# Fitting a nanobody to an acidic face of acyl carrier protein

A surface that mixes exposed hydrocarbon with many carboxylates poses a chemical problem: a binder must cover the nonpolar side chains without stranding the nearby charges away from water. The acyl carrier protein of *Pseudorhodoplanes* sp. presents such a surface. All structures and outcomes here are computed predictions, and none comes from a laboratory assay.

Target: MALLRIALALLVTCTVARSATSLSVAGCQGAVTGLIADHFDVENPKVVPRANLEKDLGADDLDQVELVLAMEELFKIEIPDDEADRLKTVGDMVAFANRNAKTGCR

Starting nanobody: QVQLQESGGGLVQAGGSLRLSCAVSGIIGTFEPAYWYRQAPGKQRELVAIITRTGLTGYADSAKGRFTISRDNTKNTVYLQMDNLKPEDTAVYYCNARVSGVDYWGQGTQVTVSS

In silico complex, binder last:
Amino acid sequence: MALLRIALALLVTCTVARSATSLSVAGCQGAVTGLIADHFDVENPKVVPRANLEKDLGADDLDQVELVLAMEELFKIEIPDDEADRLKTVGDMVAFANRNAKTGCR
Amino acid sequence: QVQLQESGGGLVQAGGSLRLSCAVSGIIGTFEPAYWYRQAPGKQRELVAIITRTGLTGYADSAKGRFTISRDNTKNTVYLQMDNLKPEDTAVYYCNARVSGVDYWGQGTQVTVSS
């Protein structure tokens, strides 16, 4: 009796969570991960939000500037230098794009 | 028509300095990122420095601390200040700039560093 009620409650929370996920903008994550994967010539599964550009993907100083330029071109935005310095992970780039992109996120 | 022209190359002794210039002409407005590349005899061309339109810079490890890229948007010119030059810096140096989404290349300027 109690176990069946807990199961029904979990299903309701799952449907709400699924609805909230479906309402979140799919946003720019696909565009950003594709841009990064192409730049480093790596498979998409390695390009996860918590991946550190330098530590996990091997970005050097030139790579980081090139990625900033690629984001600016793809999303038709300008990234201020101080914001560019804060883009340390894939997730940082995705979050910035989600906030600022004018186009390119489909 | 867009043209890039490098200047400032030449022969210099080790420990010396040179300042390269890359003039961008035939444009309306300004150019986007600019790059300095070099190619030593028998080697592949390598990227040395990048500067964005707003002035964000990046350097190859071989150039850090010795080379400084800069730009003057009022003259549409990019510079590479090269200090403490070494014989291994001997190469043809090329500028590259993007204008309206298209990359353009200069013909290069020779830098020769003697010991």

Residues are numbered sequentially along each chain, not by an antibody scheme. The largely helical target site places L62, V65 and L69 among acidic residues. In the starting model, binder P33 in CDR1, framework L47, and I50, T52 and L56 in CDR2 cover this nonpolar patch, while binder R53 and R98 form salt bridges with target E78 and E73, respectively. Each variant is compared with the working design, the best sequence up to that point.

## T52→W

This change is expected to hurt badly. Binder T52 rests against target L69, whereas the tryptophan variant has no reliable docked position. The bulky indole probably needs more room than the site offers.

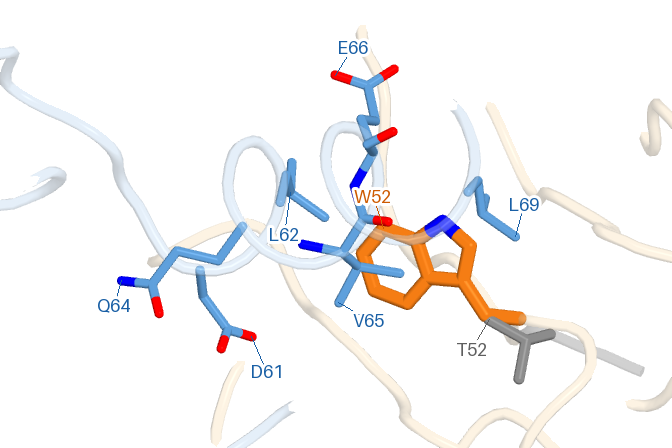
T52→W laid onto the earlier pose near target V65, E66 and L69, with the old side chain gray, the new one orange and target residues blue. Dashes in these pictures mark polar contacts in a single prediction; the discussion ignores those that don't recur across predictions.

## P33→Q + G58→A

Together these changes are expected to help. Binder Q33 keeps proline's contact with target L69. In CDR2, G58 only grazes target D61, L62 and V65, but alanine's methyl group settles against them. Binder L47 also gains target E66, while L56 loses its packing against target V65 and V68. Filling a small gap plausibly explains the gain, although neither change is tested alone. Both enter the working design.

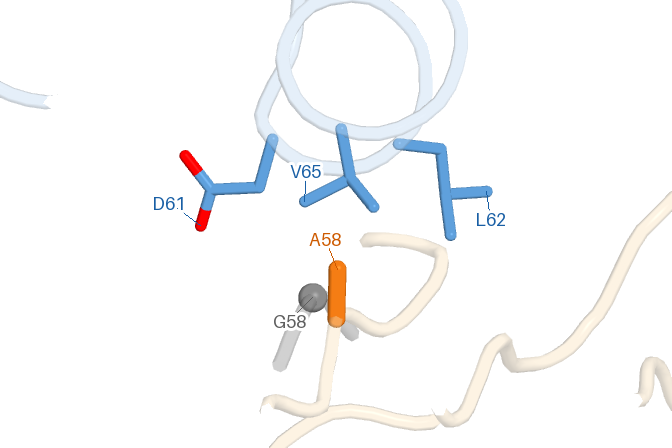
G58→A beside target D61, L62 and V65.

## L56→H + Y59→W

The pair is expected to hurt severely. Both CDR2 residues make only light contact, L56 with target V65 and D81, and Y59 with target D61 and L62. Those slight contacts do not explain why no credible complex emerges.

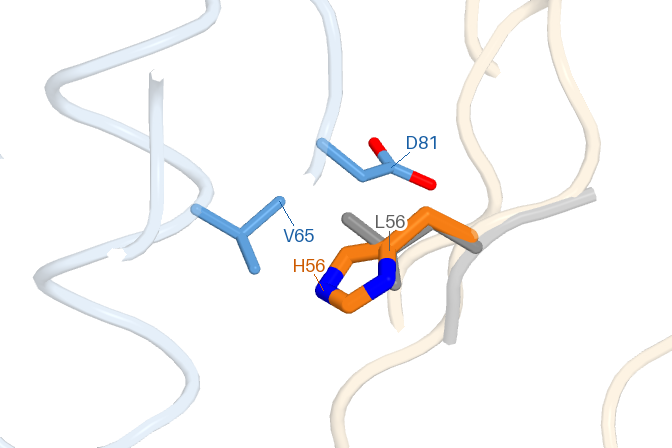
L56→H beside target V65 and D81.

## T54→S + Y59→S

Two serines here are expected to hurt. Binder S54 hydrogen-bonds to target D81, which threonine only brushes in the working design, and S59 remains peripheral. Binder L56 regains target V65, but framework K64 loses its packing on target D61. A new hydrogen bond does not guarantee a net gain.

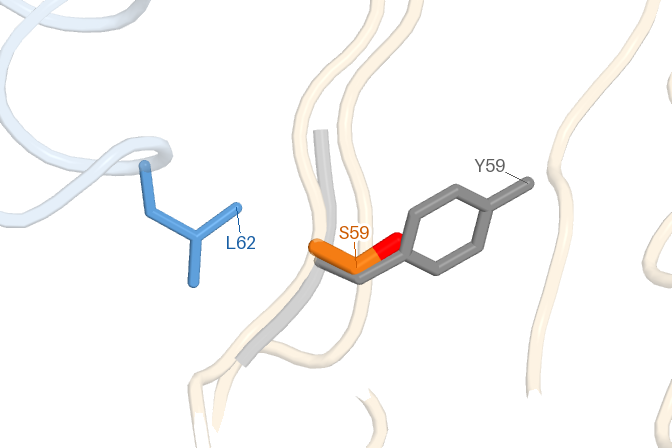
Y59→S beside target L62.

## I50→R + L56→V

These substitutions are expected to hurt greatly, and the docking becomes uncertain. Binder I50 lies against target L62, V65 and E66. Arginine might seem to suit E66, but it probably puts a long, charged group onto the nonpolar patch. The effect of shortening binder L56 cannot be separated out.

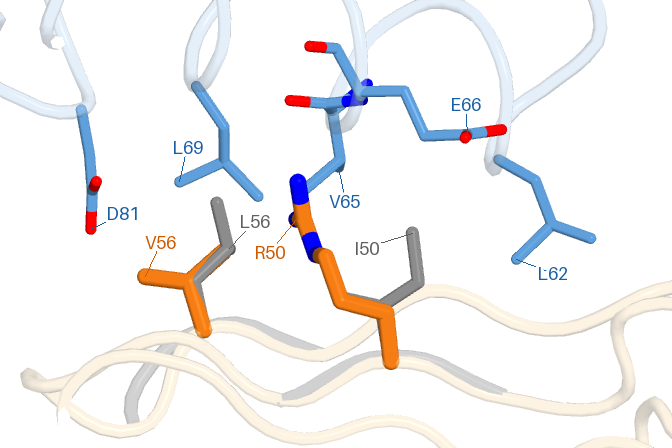
I50→R + L56→V superimposed on the earlier pose, with target L62, V65, E66, L69 and D81.

## Y35→G + T52→H

This variant is expected to hurt considerably. Binder Y35, in CDR1, skims target L69, and T52 now lightly touches target V65 and L69. No dependable arrangement survives the changes. Histidine may crowd the helix, and glycine may remove support within the nanobody.

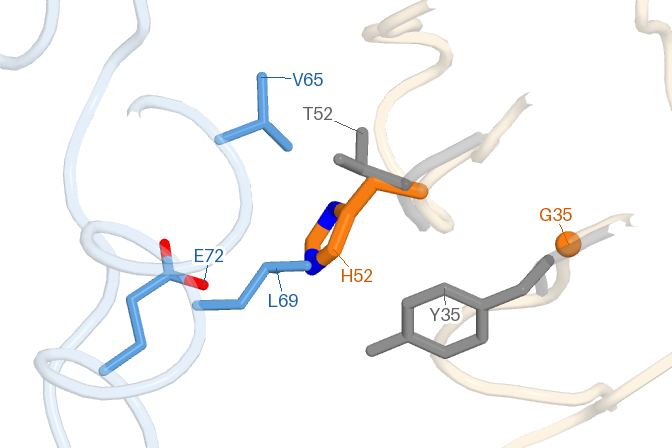
Y35→G + T52→H laid onto the earlier pose, with target V65, L69 and E72.

## I50→L + Y59→G

The combination is expected to hurt badly, leaving no trustworthy model of the complex. Leucine preserves size but branches differently where binder I50 meets target L62, V65 and E66. Glycine may also loosen CDR2, so either change could be responsible.

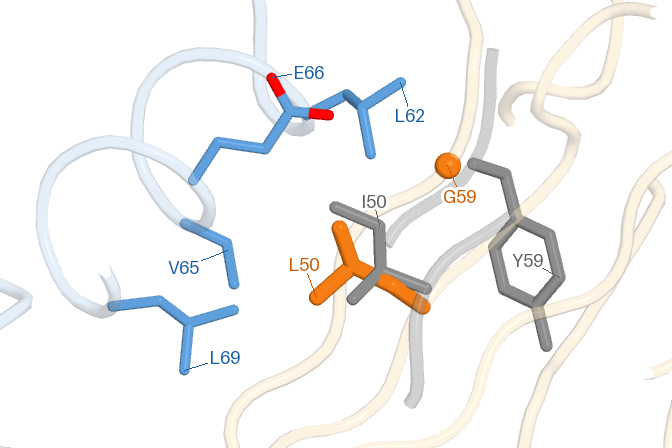
I50→L + Y59→G with target L62, V65, E66 and L69.

## T52→I + Y59→L

These changes are expected to hurt severely. Light contacts with target V65 and L69, and with target D61 and L62, give way to an unresolved binding mode. Isoleucine keeps threonine's branching but adds bulk and lacks its hydroxyl. Either difference may matter, as may the leucine.

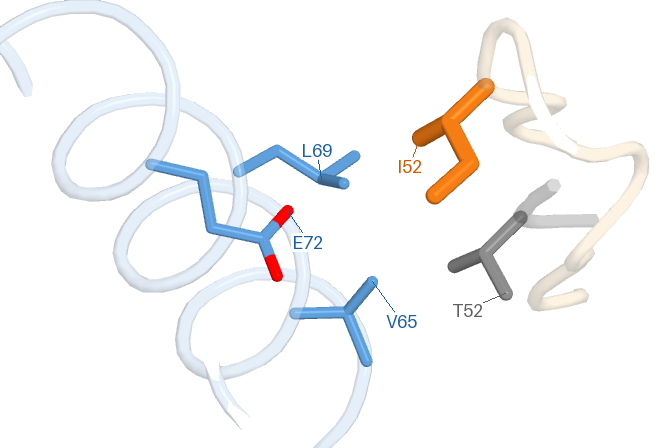
T52→I beside target V65, L69 and E72.

## T52→S + L56→R

This pair is expected to make little difference. Binder R56 lies against target V65 and D81 and forms salt bridges with D81 and D85, while S52 retains only a faint contact with target L69. A gain and a loss may be cancelling. The working design stays as it is.

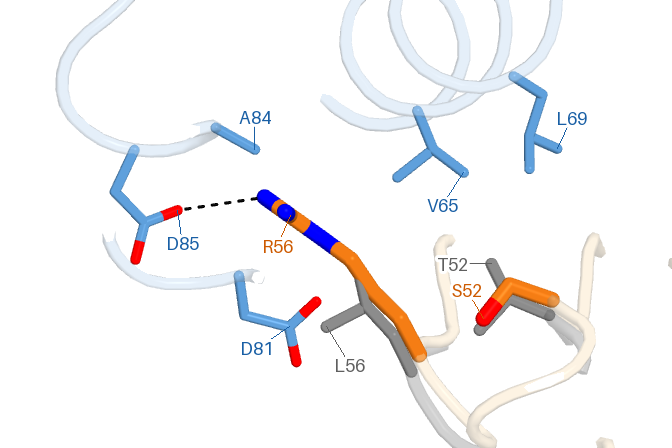
T52→S + L56→R with target V65, L69, D81, A84 and D85.

## T52→Y

Tyrosine is expected to hurt greatly. Threonine fits beside target V65 and L69, but with the ring there the nanobody cannot be placed reliably. As with tryptophan, limited space is the likely cause.

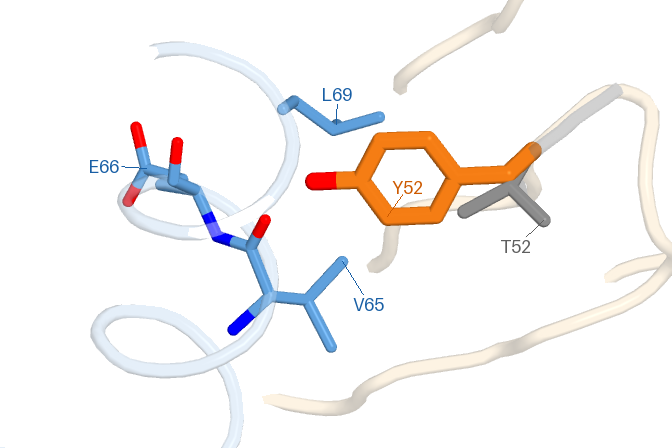
T52→Y superimposed on the earlier pose, with target V65, E66 and L69.

## L56→R

On its own, arginine is expected to help, and it joins the working design. Where leucine hardly reaches target V65 and D81, binder R56 runs along D81 and forms a salt bridge with target D85. Its long, positive side chain suits this acidic edge. By comparison, T52→S appears to offset that benefit in the earlier pair, perhaps by losing threonine's methyl group.

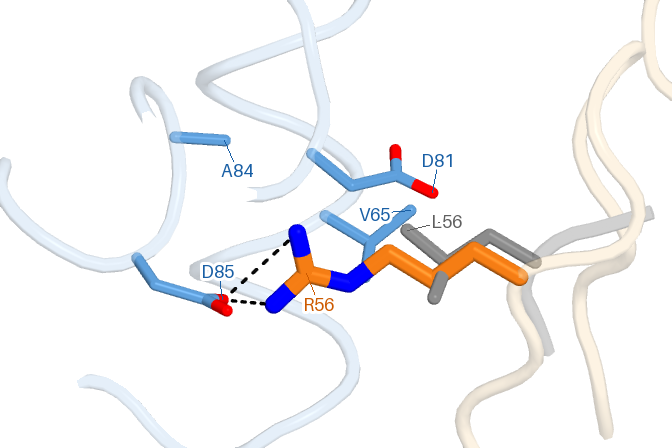
L56→R beside target V65, D81, A84 and D85.

## R53→G + A58→S

The two changes are expected to hurt badly. Binder R53 forms salt bridges with target E72 and E78, whereas glycine holds no lasting contact. A hydrogen bond from binder T54 to target D81 also disappears. Binder S58 hydrogen-bonds to the backbone of target D61 and L62, so lost charge pairing seems the likelier cause, though it is not isolated.

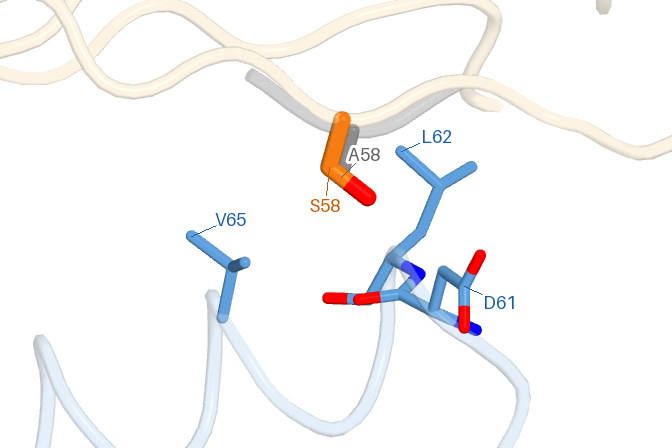
A58→S beside target D61, L62 and V65.

## I50→H + R98→N

This combination is expected to hurt severely, and it yields no convincing complex. Histidine brings a polar ring to where binder I50 covers target L62 and V65. In CDR3, asparagine removes the charge that pairs with target E73. Both could contribute.

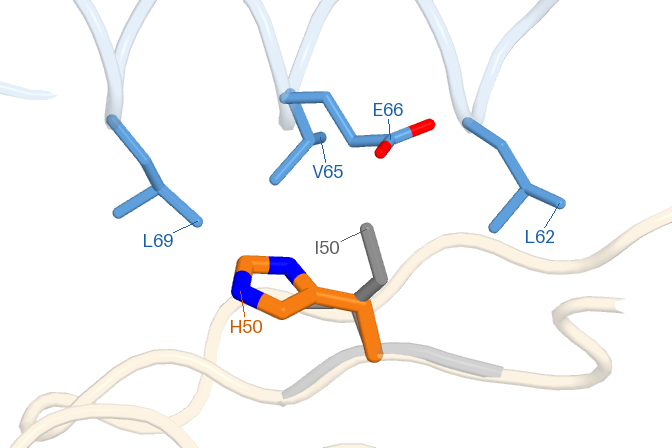
I50→H laid onto the earlier pose, with target L62, V65, E66 and L69.

## Y35→M + T52→E

These replacements are expected to hurt greatly. Both original binder residues border target L69, and without them the docking is unsettled. Glutamate probably fares poorly beside hydrocarbon on an already negative surface, although methionine's share is unknown.

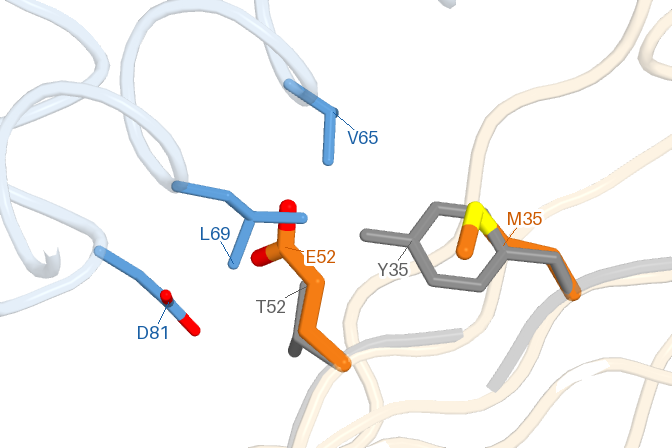
Y35→M + T52→E superimposed on the earlier pose, with target V65, L69 and D81.

## Y59→T

Threonine is expected to be roughly neutral and is not retained. Binder Y59 brushes target D61 and L62, while T59 brushes only L62. The aromatic ring appears to contribute little.

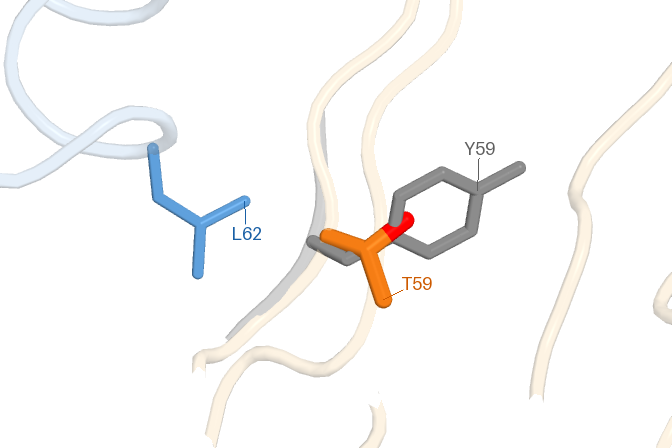
Y59→T beside target L62.

## Y59→I + R98→H

This pair is expected to help, and both changes enter the working design. Binder I59 just reaches target L62, H98 replaces the salt bridge to target E73 with a marginal contact, and binder K64 loses its packing against target D61. These contacts do not explain the improvement, and neither change can take sole credit.

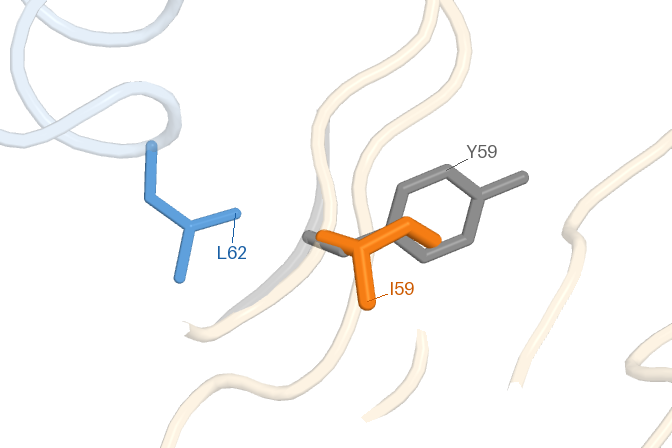
Y59→I beside target L62.

## Q33→M + I50→W

The variant is expected to hurt badly. Binder Q33 contacts target L69, and I50 sits against target L62, V65 and E66, but their replacements have no dependable placement. Tryptophan plausibly overfills the center of the interface, though methionine may contribute.

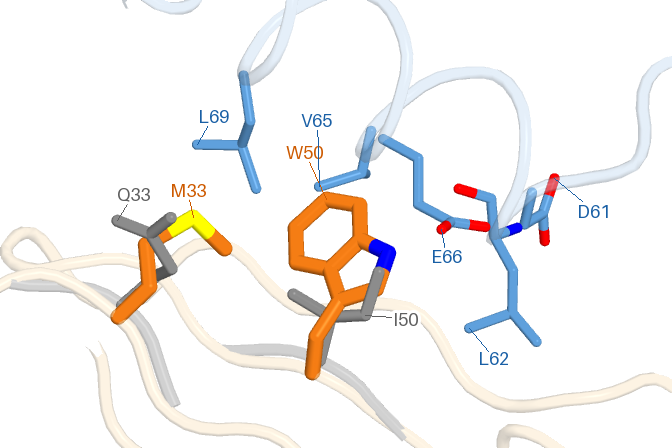
Q33→M + I50→W laid onto the earlier pose, with target D61, L62, V65, E66 and L69.

## Q33→R

Arginine here is expected to hurt. It keeps the contact with target L69 and adds a salt bridge to target E73, but binder R53 loses its packing against target E78. The new charge may disturb that nearby arginine, suggesting that even an acidic target does not reward positive charge everywhere.

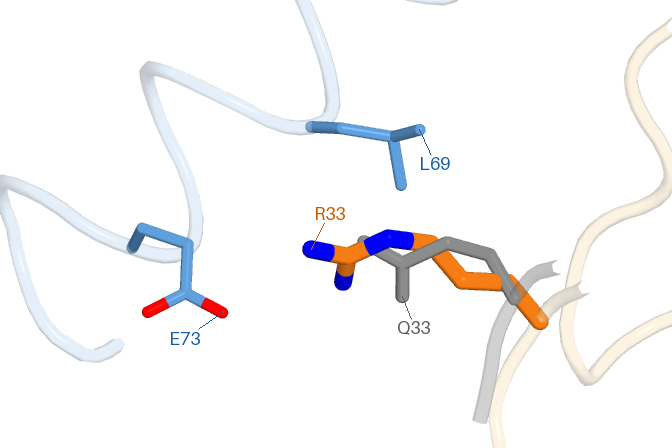
Q33→R beside target L69 and E73.

## I50→L + R53→K

These conservative changes are expected to hurt. Binder L50 still meets target L62 and V65 but loses E66. Binder K53 keeps the salt bridge to target E78 without arginine's packing, and A58 no longer sits closely against target V65. Preserving hydrophobicity and charge apparently does not preserve fit.

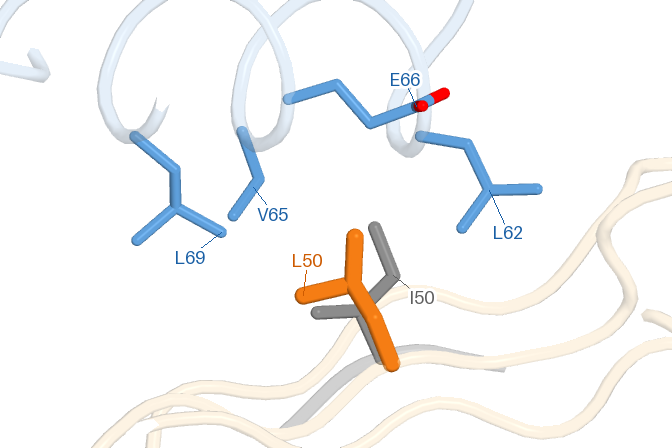
I50→L beside target L62, V65, E66 and L69.

## What this target wants from a binder

The best design carries P33→Q + L56→R + G58→A + Y59→I + R98→H and is predicted to bind far better than the starting nanobody, with a confidently modelled interface.

Final nanobody: QVQLQESGGGLVQAGGSLRLSCAVSGIIGTFEQAYWYRQAPGKQRELVAIITRTGRTAIADSAKGRFTISRDNTKNTVYLQMDNLKPEDTAVYYCNAHVSGVDYWGQGTQVTVSS

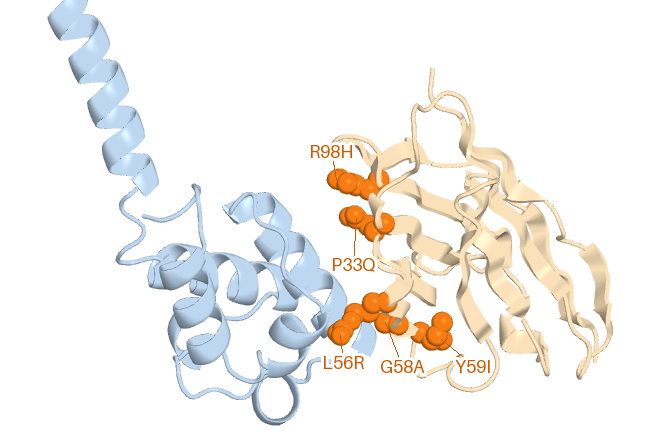
The whole final complex, with the target pale blue, the binder pale orange and side chains that differ from the start as orange spheres.

The predictions favor a closely fitted nonpolar center. Binder L47, I50 and the small A58 together cover target L62, V65 and E66, while Q33 rests on target L69. Every variant that replaces binder I50 fares worse, although each carries a second change. At binder position 52, threonine is preferred to everything tried.

Around that center, they favor long, positive side chains at particular positions: binder R53 facing target E78, and R56 facing target D81 and D85. Binder T54 supplies a hydrogen bond to target D81, and K64 forms a salt bridge with target D61 in the final model. The binder's own D61 remains near target D60, a possible repulsion left untested. Binder I59 and H98 are favored as a pair despite their slight contacts.

The predictions argue against aromatic bulk at binder position 52 and arginine at 33. With less certainty, because the evidence comes from paired changes, they also disfavor charge in the nonpolar center, reshaping I50 and giving up R53.